# Designing a minibinder for a SpoU-type methyltransferase

The starting design was a 66-residue minibinder of helices and strands that had no reliably predicted position on its target, a tRNA/rRNA methyltransferase SpoU type domain-containing protein from Candidatus Moranbacteria.

Starting design: MKVNRTYEFDVKENRELLKHYAYAEDKVLQRVVGYYVRKATGLPSVFVSREIKDGKVYVVLEFEVD

Target: MGSKRSVVLVAHDIRSAHNVGAFFRTANGAGVEKIYLSGYTPTPSAKKHFLSPAEKALRKTALGAEESVPWEKHEAVLPLLAELKARGYMLVALEQSEGSVDYRTALPAEKIALLVGNEVEGVPQEALRTCDMILEIPMRGNKNSLNVSVAAGIALYQITGTIGDDENKHEK

This is the structural model for those sequences.
């Protein structure tokens, strides 16, 4: 195996600290290199005592993954996305949106930033407009969407499981 | 002002386009070609058309320029 795909997660305006903890645990399992927490999104705390309810919820669901997966806090998502573009990332949003494609669609890039958004409002339109691709997870039942941490898990394992075809052919 | 440009992709050198994109739905091809062009030029673009001929993919994109 030659190079591994570089995947980072951008979690913008996530309300639930439980979901953020799940992002960390999923990121650890899938081999995501870094999590960017933007806007209102709760962040990990190093405190031993006097944790807020949000800090407790994050720690409970992350189960220590917040100490092994690098992360950064950013106040605004658009400057962050611009920076990631400048560093060569393909910006990919996870959203049920006009122009979205099936999440199993192969991605051409070696460096991918996956953007997920608010549990209710989703990814802001201005952020979606900056993305190179929008992925959706097909819904076959009567629900319109999945919990954002569940959706992120499905998408991240799909994306990180993709390895360059030519290298794998010759080495297997 | 809007300007059209035709981009040629050699399928032998762009094996991902052959396997996954050259025959993909327009919306998938549009996103992939748009990403490649944006990365190379820095400009957003709109997909106009596609033709596959002699092992090459020809994609016409529309750009807004000053």
């Amino acid at each position: 195996m030659g190079s591994k795909r570089s995947v980072v997660l951008v979690a913008h305006d996530i309300r639930s600290a439980h979901n953020v903890g799940a992002f960390f645990r999923t990121a650890n399992g899938a081999g995501v290199e870094k999590i960017y927490l933007s806007g209102y999104t709760p962040t990990p705390s190093a405190k031993k005592h006097f944790l807020s309810p949000a800090e407790k919820a994050l720690r409970k669901t992350a189960l220590g993954a917040e100490e092994s997966v690098p992360w950064e806090k950013h106040e605004a998502v658009l400057p962050l996305l611009a920076e990631l573009k400048a560093r060569g990332y393909m910006l990919v949003a996870l959203e049920q949106s006009e122009g979205s494609v099936d999440y199993r669609t192969a991605l051409p890039a070696e460096k991918i930033a996956l953007l997920v958004g608010n549990e209710v409002e989703g990814v802001p339109q201005e952020a979606l407009r900056t993305c190179d691709m929008i992925l959706e997870i097909p819904m076959r039942g009567n629900k319109n969407s999945l919990n954002v941490s569940v959706a992120a898990g499905i998408a991240l394992y799909q994306i990180t499981g993709t390895i360059g075809d030519d290298e794998n052919k010759h080495e297997k | 002002m809007k300007v059209n440009r035709t981009y040629e992709f050699d399928v032998k050198e762009n094996r991902e386009l052959l396997k996954h994109y050259a025959y993909a739905e327009d919306k998938v091809l549009q996103r992939v070609v748009g990403y490649y062009v944006r990365k190379a030029t820095g400009l957003p673009s709109v997909f106009v058309s596609r033709e596959i001929k002699d092992g090459k993919v020809y994609v016409v994109l529309e750009f807004e320029v000053d």

All structures and outcomes here were predicted by a model, and none was measured in an experiment. Each candidate carried mutations to the template, meaning the best binder so far, and was compared with it.

Candidate 1. Arg31Phe in the binder's second helix and Val59Ile in its third strand were predicted to diminish binding. One traded a charge for an aromatic ring and the other added a carbon, but neither design docked convincingly enough to explain the result.

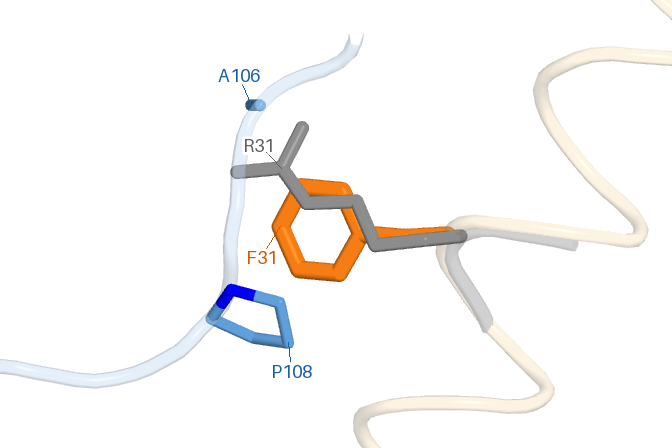
Arg31Phe is shown with target Ala106 and Pro108, with the old side chain in gray, the new one in orange and target residues in blue. Here and below, any dashes link polar atoms that lie close in one sampled model; the text follows the consensus of the predictions, so the two can differ.

Candidate 2. With Val28His and Tyr35Met, both in the second helix, computed binding went down. Adding a polar ring at one site and removing an aromatic ring at the other left the binder's placement uncertain.

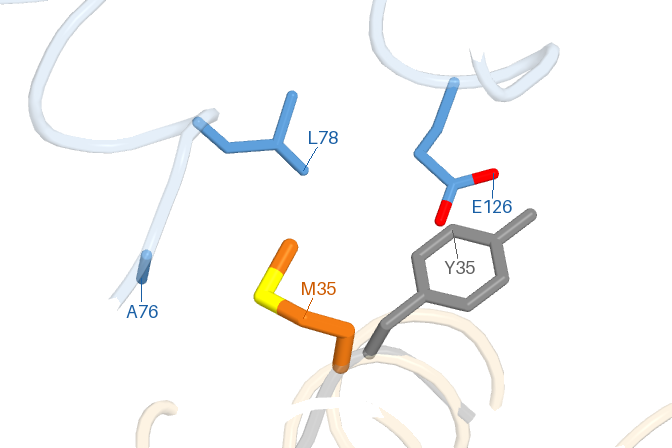
Tyr35Met is shown with target Ala76, Leu78 and Glu126.

Candidate 3. His20Phe in a loop and Val32Thr in the second helix made a poorer predicted binder. The loop became more hydrophobic and the helix more polar, again without a dependable interface to interpret.

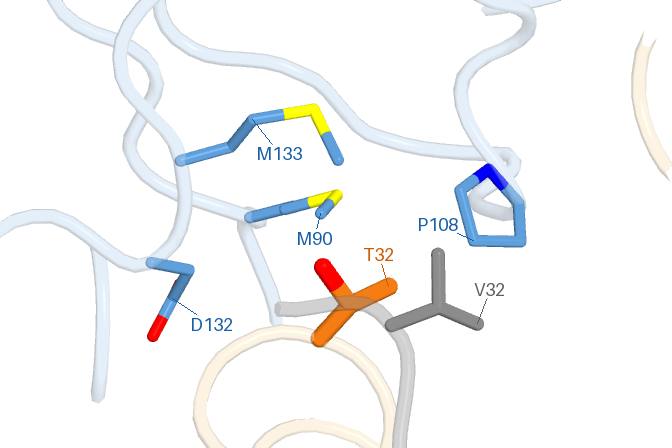
Val32Thr appears with target Met90, Pro108, Asp132 and Met133.

Candidate 4. Asn14Ala in the first helix and Ala24Ser in a loop were predicted to boost binding greatly, and this became the template. The binder now had a defined position, although neither new residue touched the target consistently. Alanine favors helices and serine suits turns, so the benefit may have come through the binder's own shape.

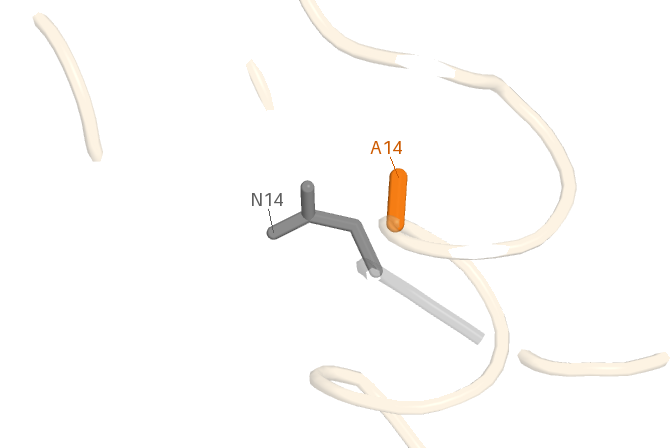
Asn14Ala is shown, with no target residue near enough to draw.

Candidate 5. Tyr35Ser and Arg38Leu in the second helix, with Val46Ala in the second strand, sent computed binding sharply down. In the template, Tyr35 lay against target Met90, Pro108 and Asp132, while Val46 grazed target Arg129 and Thr130. Binder Arg38 leaned on target Lys85, hydrogen-bonded to the backbone of Tyr89 and formed a salt bridge with Asp132. The candidate no longer docked reliably, plausibly because smaller side chains covered less surface and leucine could not pair with a charge.

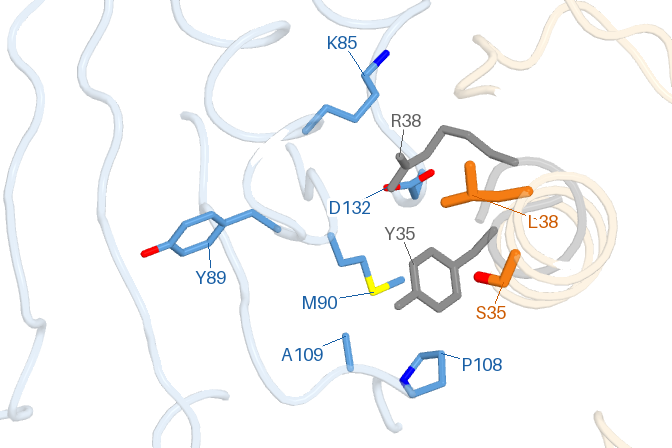
Arg38Leu and Tyr35Ser appear with target Lys85, Tyr89, Met90, Pro108 and Asp132.

Candidate 6. For Arg31Ile and the third-strand mutation Glu62Gln, the predicted effect was strongly negative. Binder Arg31 had hydrogen-bonded to the backbone of target Gly99 and rested on Met133 and Ile134, whereas binder Glu62 had no lasting contact. The placement became uncertain, and neither mutation could be singled out.

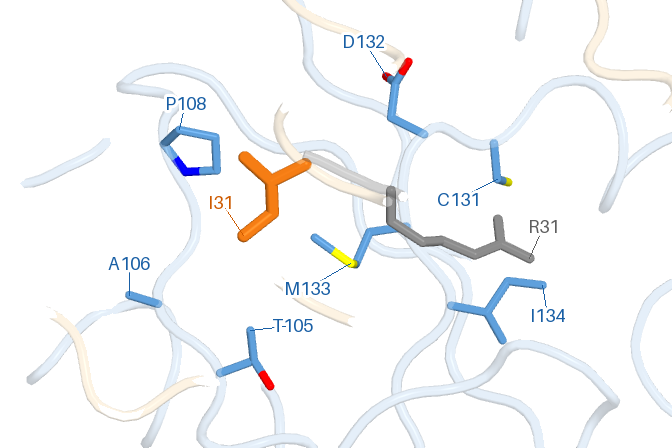
Arg31Ile is shown with target Pro108, Asp132, Met133 and Ile134.

Candidate 7. Val32Phe and Arg38Leu were predicted to destabilize the complex severely. Binder Val32 had only brushed target Met133, and a bulky ring may have fitted poorly there. Leucine again removed the salt bridge to target Asp132, and no clear docking remained.

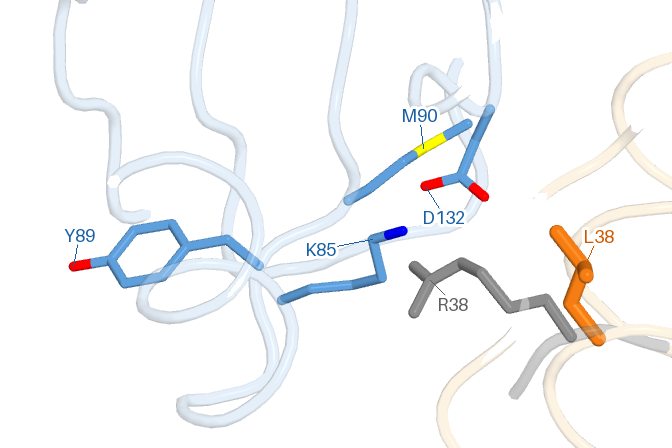
Arg38Leu appears with target Lys85, Tyr89, Met90 and Asp132.

Candidate 8. Arg31Glu, the loop mutation Ser45Thr and the second-strand mutation Phe47Tyr gave a far poorer predicted binder. The template's Ser45 backbone had hydrogen-bonded to target Lys85. Its Phe47 had made a backbone-to-backbone hydrogen bond with target Arg129 and covered Cys131 and Asp132. The new glutamate may have been repelled by that aspartate, but the candidate's position was too uncertain to tell.

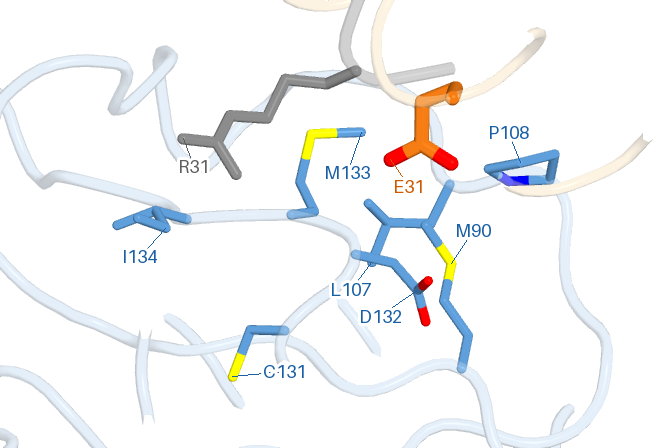
Arg31Glu is shown with target Met90, Asp132, Met133 and Ile134.

Candidate 9. After Ala14Met and the loop mutation Glu25Asp, computed binding fell steeply. Neither original residue had steadily touched the target, so contacts did not explain why reliable docking was lost.

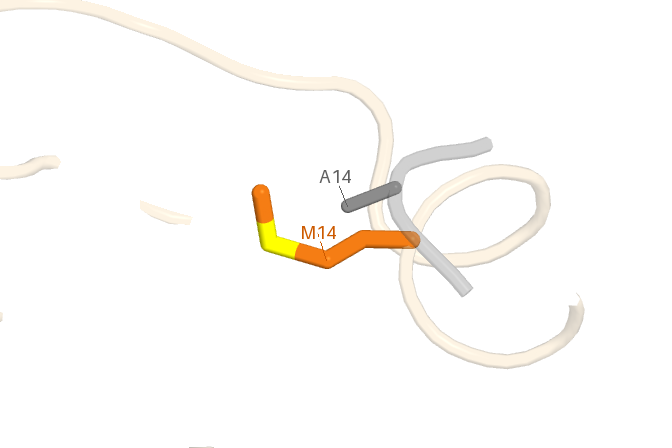
Ala14Met is shown without target residues, as none lies close enough.

Candidate 10. Tyr21Ile in a loop, Tyr35Asn in the second helix and Arg50Phe in the second strand were predicted to diminish binding greatly. Binder Tyr21 had hydrogen-bonded to the backbone of target Ala106 and nestled against Ala106 and Pro108. Binder Arg50 had bonded to the backbones of target Cys131 and Asp132. Losing two tyrosine rings and arginine's hydrogen-bond donors at once probably explained why the binder no longer settled.

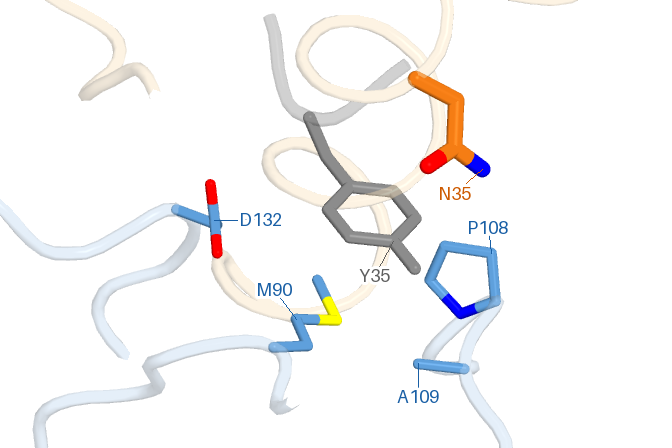
Tyr35Asn appears with target Met90, Pro108, Ala109 and Asp132.

Candidate 11. Pairing Arg31Glu with Phe47His had a large negative predicted effect, leaving no trustworthy placement. An added negative charge near target Asp132 and a smaller, more polar ring over target Cys131 were both possible causes.

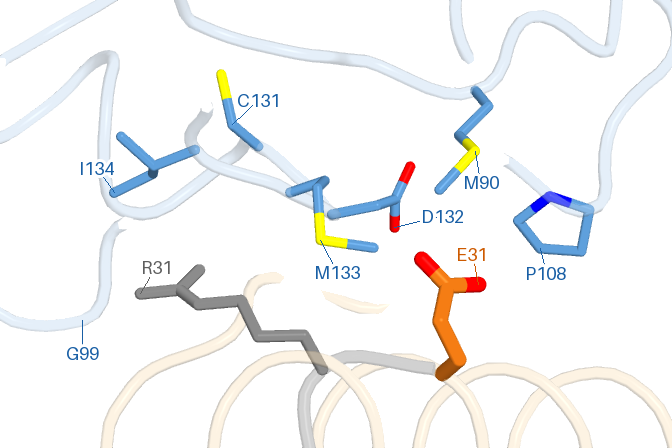
Arg31Glu is shown with target Gly99, Asp132, Met133 and Ile134.

Candidate 12. Gly42Lys in a loop and Phe47Tyr were predicted to destabilize the complex greatly, and the docking became unclear. Binder Gly42 had no persistent target contact, but glycine allows backbone angles that lysine resists, so the loop may have been strained. The tyrosine's contribution could not be separated.

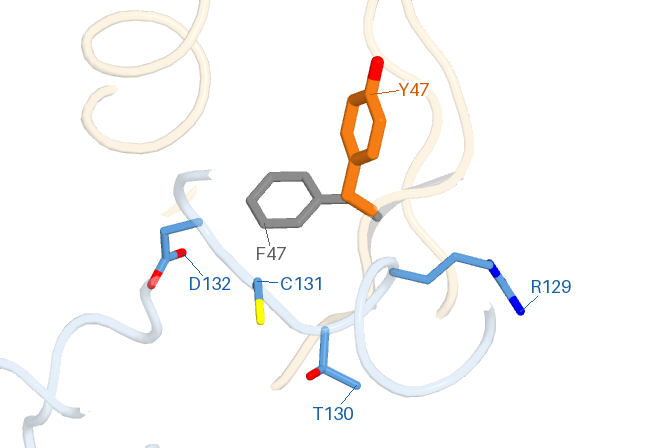
Phe47Tyr appears with target Arg129, Thr130, Cys131 and Asp132.

Candidate 13. With His20Glu and Val46Leu, computed binding went up, and both entered the template. Where valine had only skimmed target Arg129 and Thr130, the longer leucine packed against them. Binder Glu20 did not steadily keep histidine's contact with target Ala106. Leucine's reach was therefore a plausible explanation, though neither mutation was tested alone.

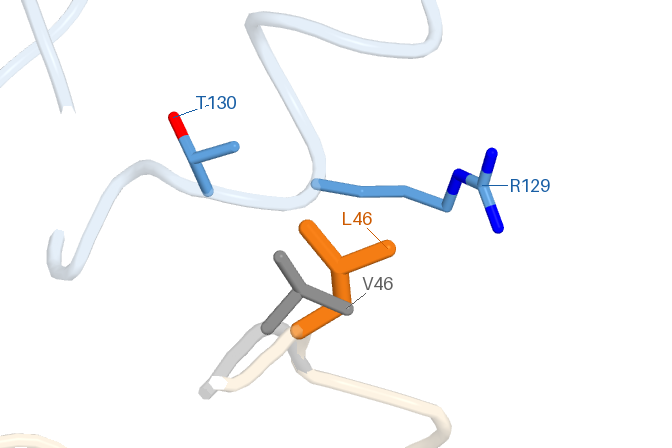
Val46Leu is shown with target Arg129 and Thr130.

Candidate 14. Arg31Lys, Phe47Asn and Arg50Asp produced a much poorer predicted binder. Lys31 only grazed target Gly99, Asp132 and Met133. Asn47 lost the ring's packing and the backbone bond to target Arg129, while Asp50 lost the bonds to target Cys131 and Asp132. A new contact between binder Val32 and target Pro108 apparently could not compensate for the loosened strand.

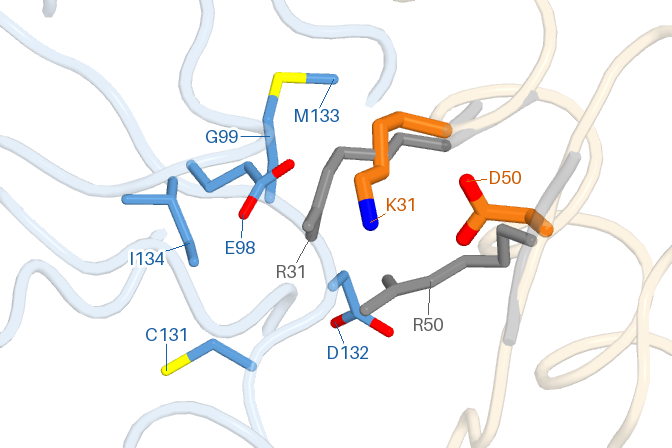
Arg31Lys and Arg50Asp appear with target Gly99, Cys131, Asp132 and Met133.

Candidate 15. Val28Ile, Arg31Ile and Tyr35Trp drove computed binding far down. Ile28 kept valine's contacts with target Val101 and Thr105, Ile31 retained only target Met133, and Trp35 lost target Pro108. The binder shifted, perhaps to accommodate the larger ring, and its Tyr23 replaced Tyr21 in bonding to target Ala106. Binder Arg38 also lost its bond to target Tyr89, and Phe47 slipped off target Cys131.

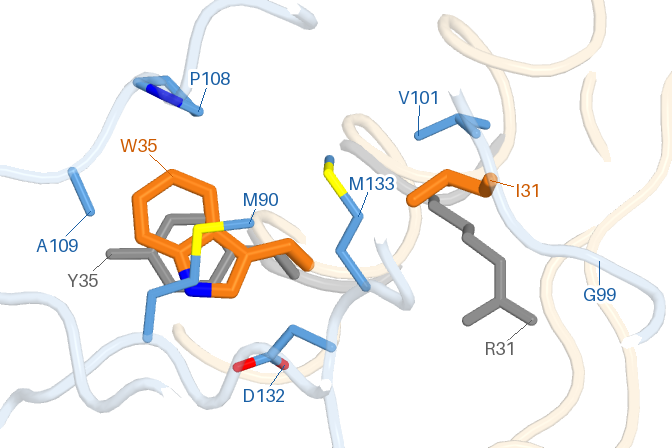
Tyr35Trp and Arg31Ile are shown with target Met90, Pro108, Asp132 and Met133.

Candidate 16. Ser24Ala, Arg31Ser and Phe47Tyr were predicted to stabilize the complex and were carried forward. The restored Ala24 made no steady contact, and Ser31 kept target Met133 while giving up Gly99 and Ile134. Tyr47 preserved phenylalanine's contacts, adding packing on target Thr130 and a hydrogen bond to Asp132. Binder Arg38 moved its hydrogen bond from the target backbone at Tyr89 to Thr130, and binder Ser45 lost its bond to target Lys85. The tyrosine hydroxyl may have helped, which would suggest that candidates 8 and 12 suffered from their other mutations or their context.

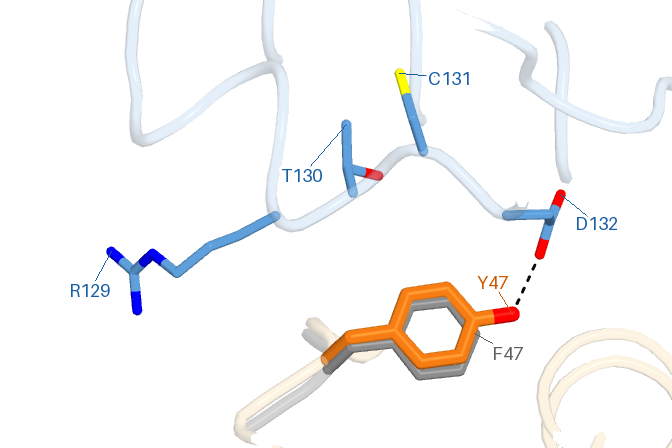
Phe47Tyr is shown with target Arg129, Thr130, Cys131 and Asp132.

Candidate 17. For Ser31Arg, Tyr35Leu and the loop mutation Leu43Trp, the predicted effect was strongly negative. Arg31 regained target Gly99 and Ile134, Leu35 touched the same residues as tyrosine, and Trp43 lost a faint contact with target Lys85. These contacts did not account for so large a drop.

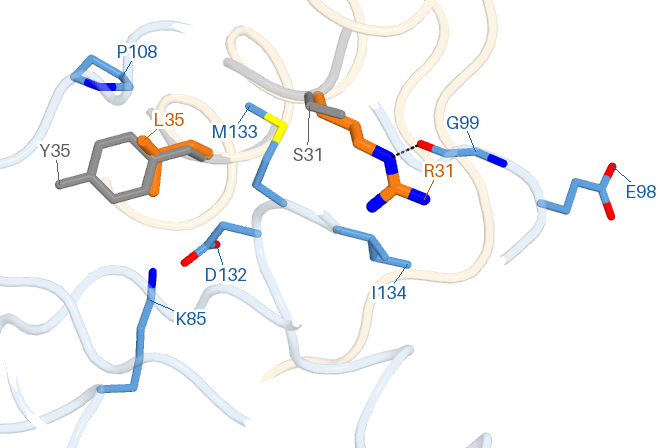
Tyr35Leu and Ser31Arg appear with target Gly99, Pro108, Asp132, Met133 and Ile134.

Candidate 16 was the best overall, a far better predicted binder than the start, with a confidently modelled interface. Its net mutations were Asn14Ala, His20Glu, Arg31Ser, Val46Leu and Phe47Tyr.

Final design: MKVNRTYEFDVKEARELLKEYAYAEDKVLQSVVGYYVRKATGLPSLYVSREIKDGKVYVVLEFEVD

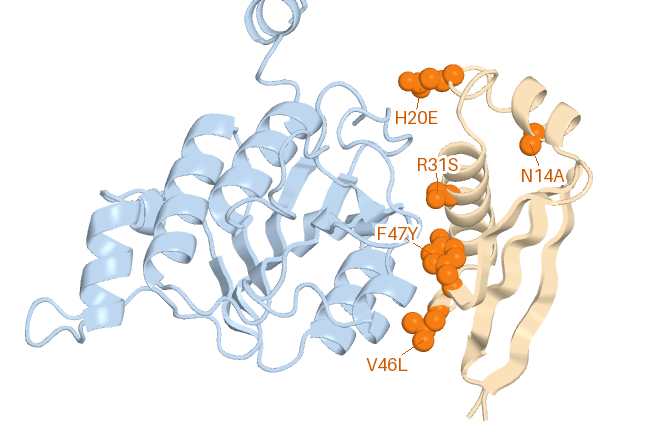
The final complex is shown with the target in pale blue, the binder in pale orange and side chains that differ from the start as orange spheres.

The predictions favored a binder that surrounded target Asp132. The second helix supplied Arg38 for a salt bridge and Tyr35 for a ring spanning target Met90, Pro108 and Asp132. The second strand supplied hydrophobic Leu46 against target Arg129 and Thr130, Tyr47 for packing and hydrogen bonding, and Arg50 as a donor to the target backbone. Around the edges, binder Tyr21 and Glu20 met target Ala106 in the final model, Val28 covered target Val101 and Thr105, and Glu62 paired with target Arg129.

Small residues at binder positions 14 and 31 and glycine at 42 also belonged to the favored design. The predictions disfavored every combination that replaced Tyr35, Arg38 or Arg50, put glutamate or isoleucine at 31, or put histidine or asparagine at 47, although none of these mutations was tested alone.